# Designing a nanobody against Arabidopsis LPXK

How can a binder cover greasy side chains without stranding the charges and backbone polar groups beside them? That is the problem at this site, where helices, a strand and loops meet on the probable mitochondrial tetraacyldisaccharide 4'-kinase (LPXK) of Arabidopsis thaliana.

Target sequence: IASSLYGVALQIRRSLYRYSLLQKHRLPVPVISVGNLSWGGNGKTPMVEYISQFLVDSGLTPLILTRGYAGGDEVKMLERHLRGGPVKIGVGANRAATAALFLDKYGCVDSSSLRSFFDLHERAQVWTISEKIGCIILDDGMQHWSLSRDLEIVMLNGLNPWGNGHLMPHGPLREPLLALERADVAVVHHVDLITKQSLRDIENMIQGFKKSIPIFYSKMVPKYLFDVKNARSHVALEALRCASVLCVSAIGSADAFVKSIEMTGAHYVDRLDFSDHHLFEAEDVETMSRRAKGLEHKSNCKPIIVVTEKDYDRDPEILKCLDSYTVLVLCSELQITPILETDVDSFNYTLMKALAAKFYVSS

Starting nanobody (VHH): QVQLVESGGGVVQPGRSLRLSCAASGFTFSSYAMGWYRQAPGKQRELVASISSGGSTINYADSVKGRFTISRDNSKNTMYLQMNSLKPEDTAVYYCARVEIYDSSGYYEVFDYWGQGTQVTVSS

Every structure and outcome here is computed, not measured. Numbering runs sequentially along each chain, without an antibody scheme. Target residues are labelled as such, and all others belong to the binder. Each round mutates the baseline, the best design so far.

## Round 1

Would Ile101Val + Ser104Thr + Tyr107Ser + Tyr108Trp be a gain or a loss for predicted binding?

Result: A gain, and this becomes the baseline.

The starting nanobody cannot be placed reliably, but its mutated CDR3 loop settles onto the target. Val101 rests against target Thr98, Leu101 and Phe102. Trp108 covers target Leu101, Phe102, Lys105 and Tyr106, hydrogen-bonding to the last. Thr104 meets target Glu79 and pairs backbones with target Ile89, while Ser107 makes no lasting contact. Covering the hydrophobic helix face plausibly helps, though no single mutation can take the credit.

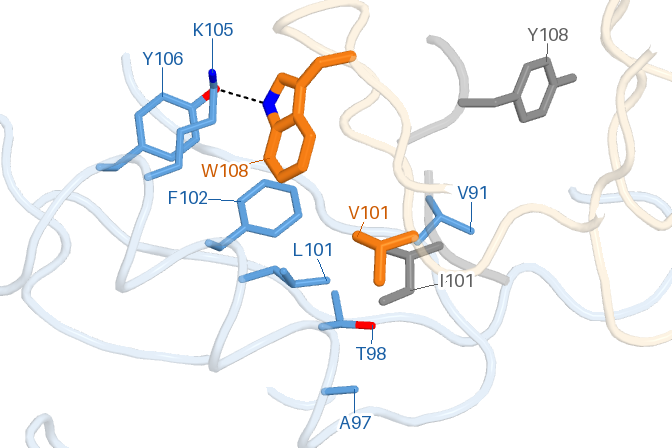
Ile101Val and Tyr108Trp, with old side chains gray, new ones orange and target residues blue, including Leu101, Phe102 and Tyr106. These views use one predicted model apiece and draw its polar contacts as dashes; the text goes by what most predictions agree on, which may be fewer bonds.

## Round 2

Does Tyr102Val + Thr104Trp + Trp108Ile make a better predicted binder?

Result: No, a far worse one.

In the baseline, Tyr102 and Thr104 form backbone hydrogen bonds with target Val91 and Ile89 respectively, and Trp108 covers the helix. The variant has no dependable placement. Removing aromatic surface or crowding the strand with tryptophan could be responsible.

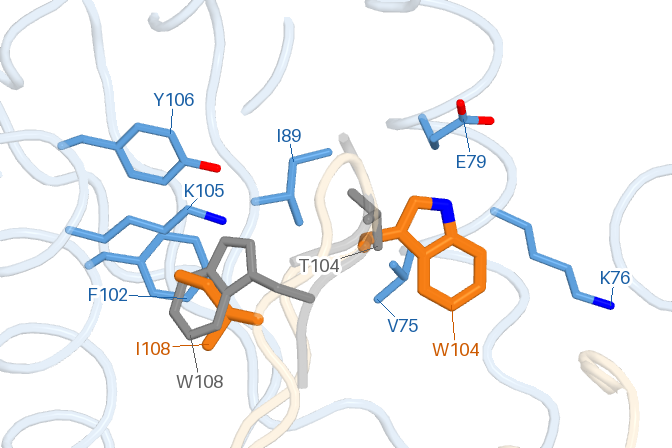
Thr104Trp and Trp108Ile, with target Glu79, Ile89, Phe102 and Tyr106.

## Round 3

Is Thr104Ser + Ser107Tyr + Trp108Tyr expected to favour binding or disfavour it?

Result: It strongly disfavours it.

These reversions leave only Val101 from round 1, and the binding arrangement becomes uncertain again. Valine alone is therefore insufficient. Threonine's methyl group, the small residue at 107 or tryptophan's larger ring may each matter here.

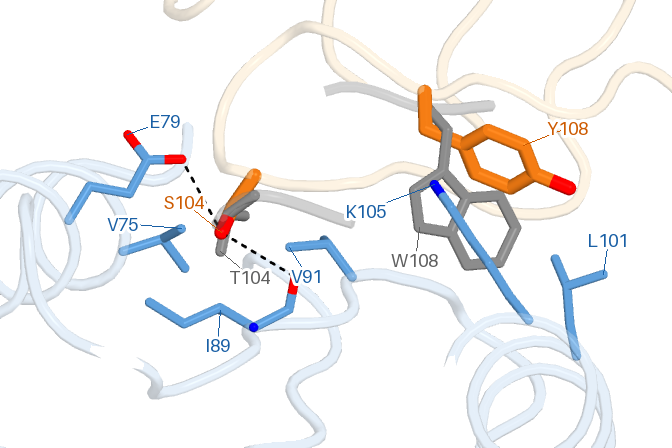
Thr104Ser and Trp108Tyr, with the old binder overlaid on the new pose and target Glu79, Ile89, Leu101 and Lys105 drawn.

## Round 4

Does Tyr102Trp + Asp103Glu + Trp108Tyr give better computed affinity than the baseline has?

Result: No, poorer affinity.

Trp102 preserves the packing and backbone bond with target Val91. Glu103 keeps aspartate's contact with target Phe102 and hydrogen bond to target Tyr106, and now also leans on that tyrosine. Tyr108 stays on the helix but lacks tryptophan's packing and hydrogen bond with target Tyr106, a possible cost that this round does not isolate.

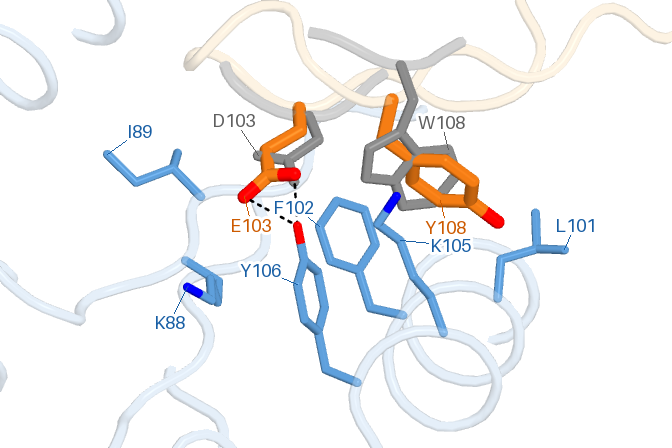
Trp108Tyr and Asp103Glu, with target Leu101, Phe102, Lys105 and Tyr106.

## Round 5

Is the modelled effect of Ser56Trp + Thr57Leu + Val101Gln + Asp103Trp on affinity enhancing, neutral or detrimental?

Result: Severely detrimental.

In the baseline's CDR2, Ser56 hydrogen-bonds with target Gly71 and Lys76, and Thr57 grazes that lysine. The mutations add bulk there, put a polar amide where Val101 meets the hydrophobic helix, and remove the carboxylate that bonds to target Tyr106. No trustworthy complex emerges, so the cause stays unresolved.

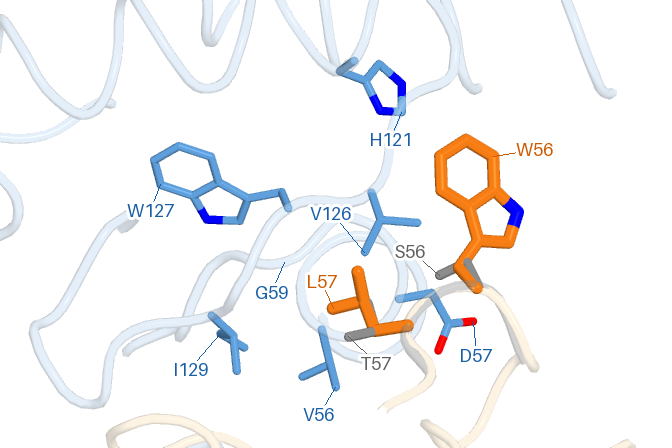
Ser56Trp and Thr57Leu, with the old binder overlaid on the new pose and target Val56, Asp57, His121 and Trp127 drawn.

## Round 6

Does Glu100Gln + Asp103Glu + Thr104Ile + Ser107Lys + Trp108Tyr improve predicted binding?

Result: Yes, slightly, and all five mutations carry forward.

Gln100 trades glancing contacts for packing against target Leu101. Glu103 adds packing with target Tyr106, which Lys107 brushes. Ile104 keeps the strand pairing and reaches target Val75. Tyr108 gives up target Tyr106 but hydrogen-bonds to the backbone of target Leu101. Asp103Glu and Trp108Tyr also appear in round 4's loss, so their company seems to matter.

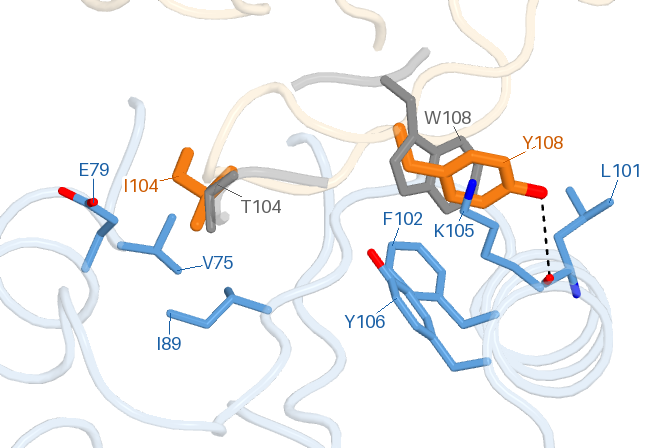
Trp108Tyr and Thr104Ile, with target Val75, Ile89, Leu101 and Lys105.

## Round 7

Would Ser56Arg + Tyr102Asp be a gain or a loss for modelled binding?

Result: A large loss.

In this baseline, Ser56 hydrogen-bonds to target Asp73 and Tyr102 lies against target Val91. The variant cannot be positioned with confidence. A carboxylate is probably a poor partner for valine, although the long, charged arginine could also interfere.

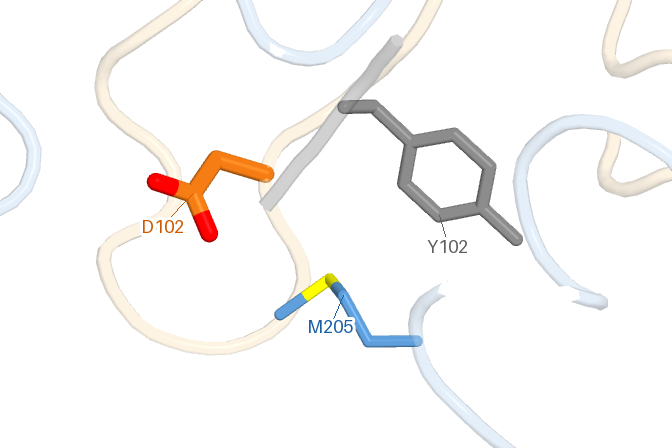
Tyr102Asp, with the old binder overlaid on the new pose and target Met205 drawn.

## Round 8

Is Tyr102Met predicted to make this a better binder?

Result: No, a worse one.

Met102 retains the backbone bond to target Val91 but loses the packing against it. New contacts from Ser53 to target Tyr69 and Ser56 to target Gly72 do not compensate. This suggests that a broad ring covers the valine better than a flexible chain does.

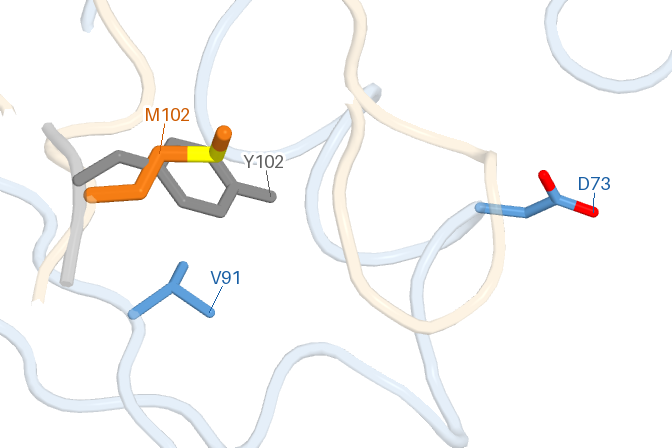
Tyr102Met, with target Asp73 and Val91.

## Round 9

Does Ile104Thr + Val110Arg favour or disfavour computed binding?

Result: It slightly favours it, and both mutations join the baseline.

Thr104 lets go of target Val75 while holding target Glu79 and Ile89. Arg110, like valine, lies against target Leu101, presumably using its hydrocarbon stem. Tyr108 loses its hydrogen bond to that leucine's backbone. These contacts do not explain the gain.

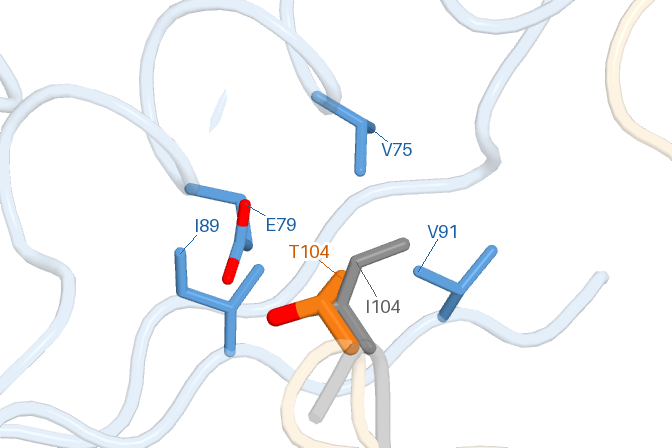
Ile104Thr, with target Val75, Glu79, Ile89 and Val91.

## Round 10

Does Ser31Asp + Ser56Asp give better predicted affinity than the baseline has?

Result: No, about equal affinity, so the baseline stands.

In CDR1, Asp31 turns a faint contact into a salt bridge with target Arg67. Asp56 exchanges serine's hydrogen bonds for a salt bridge with target Lys76. The cost of stripping water from these charges may cancel their attraction.

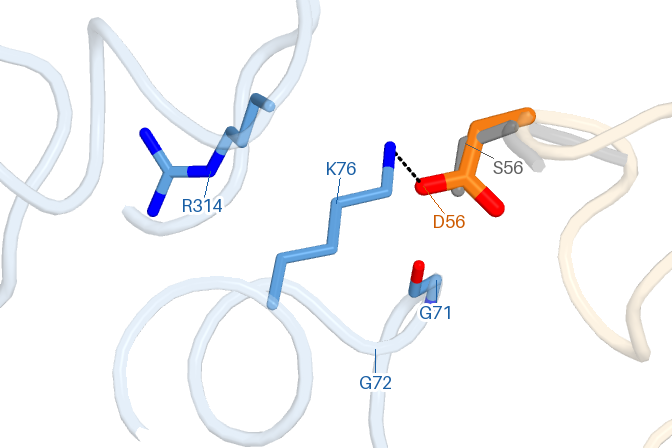
Ser56Asp, with target Gly71, Gly72, Lys76 and Arg314.

## Round 11

Is the expected effect of Ser56Asp + Tyr102Trp on affinity enhancing, neutral or detrimental?

Result: Roughly neutral, and neither is kept.

Asp56 bonds to the backbone of target Gly72 instead of Gly71, and its own backbone still holds target Lys76. Trp102 reproduces tyrosine's contacts with target Val91. These look like even exchanges, and added packing of Ser30 and Ser53 against target Tyr69 brings no evident benefit.

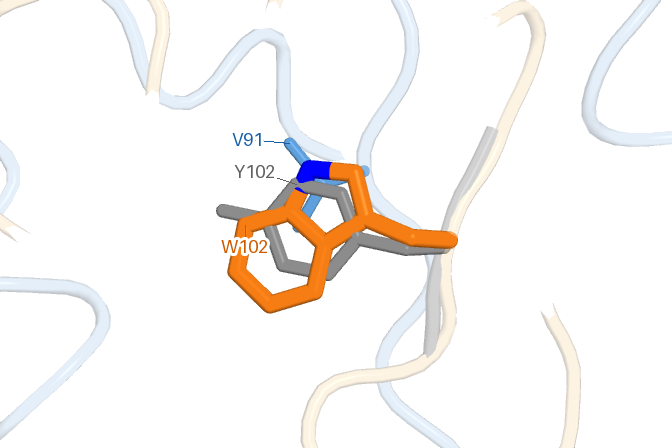
Tyr102Trp, with target Val91.

## Round 12

Does Tyr102Trp alone improve modelled binding?

Result: No, it is roughly neutral, and tyrosine stays.

Trp102 holds target Val91 and reaches target Tyr69. Ser52 and Ser53 gain contacts with that target loop, while Ser56 loses its bond to target Gly71. Either aromatic ring appears adequate, which suggests that round 4's loss involves its other mutations or its different baseline.

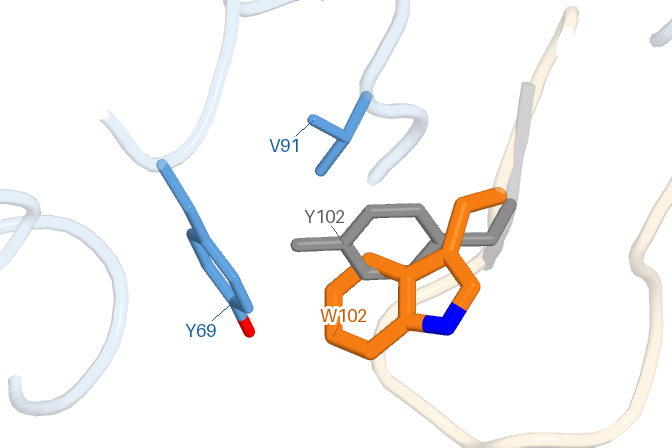
Tyr102Trp, with target Tyr69 and Val91.

## Round 13

Would Ala33Leu + Arg110Val be a gain or a loss for computed binding?

Result: A loss.

Neither residue at 33 steadily touches the target, and Val110 still meets target Leu101. Tyr108 regains its bond to that leucine, but Tyr32, Ser56 and Gln100 lose contacts with target Ala93, Gly71 and Leu101 respectively. The bulkier Leu33 may shift the binder's loops, though removing arginine could also contribute.

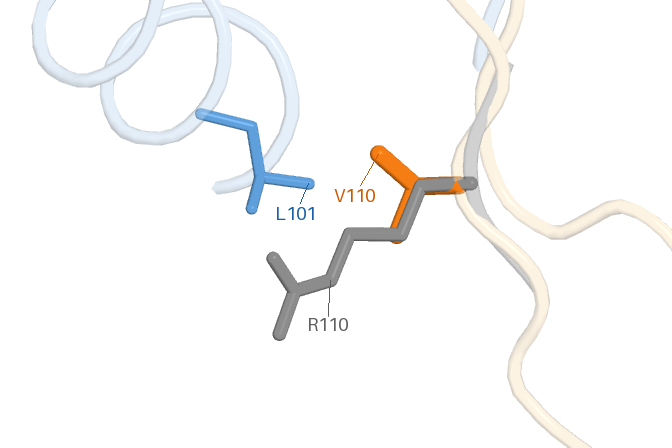
Arg110Val, with target Leu101.

## Round 14

Is Arg110Leu expected to make this a better binder?

Result: No, it is about the same, and arginine remains.

Leu110 maintains the contact with target Leu101. Tyr108 gains a hydrogen bond to that residue's backbone, as Ser56 does to target Lys76. Positive charge at 110 thus seems dispensable.

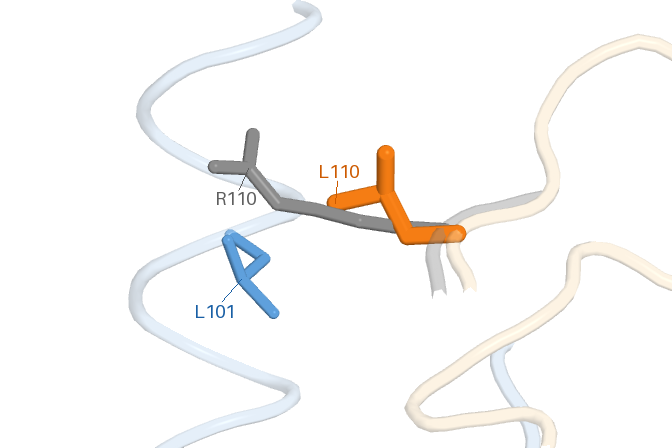
Arg110Leu, with target Leu101.

## The final design

The best design comes from round 9: QVQLVESGGGVVQPGRSLRLSCAASGFTFSSYAMGWYRQAPGKQRELVASISSGGSTINYADSVKGRFTISRDNSKNTMYLQMNSLKPEDTAVYYCARVQVYETSGKYERFDYWGQGTQVTVSS

It carries Glu100Gln + Ile101Val + Asp103Glu + Ser104Thr + Tyr107Lys + Val110Arg. Its predicted binding is far better than the starting nanobody's, although confidence in the interface is only moderate.

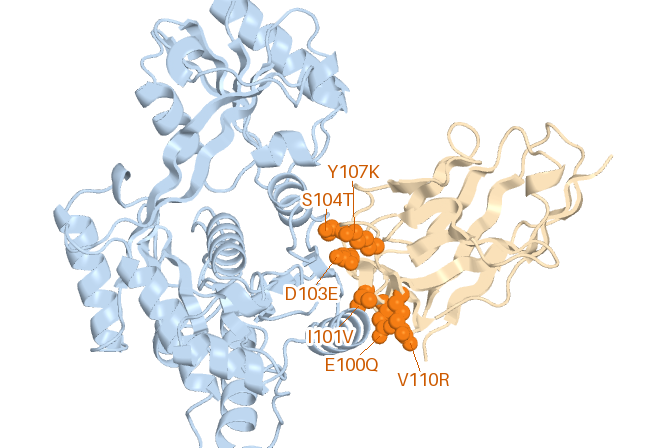
The final complex, with the target pale blue, the binder pale orange and side chains that differ from the start as orange spheres.

## What this target wants

The predictions favour a CDR3 that pairs with the target's strand while covering the neighbouring helix. On the strand, positions 102 and 104 supply backbone hydrogen bonds, with tyrosine or tryptophan preferred at 102 and threonine or isoleucine at 104.

Around target Leu101 and Phe102, they favour valine at 101 and an aromatic ring at 108, supported by Gln100 and arginine or leucine at 110. An acidic residue at 103 bonds to target Tyr106. At the edge, serine or aspartate suits 56, and the added salt bridges offer no net predicted gain.

Avoid methionine at 102. Other non-aromatic residues there, isoleucine at 108, glutamine at 101 and large side chains at 33, 56, 103 or 104 also accompany poorer predictions, although that evidence comes only from combined mutations.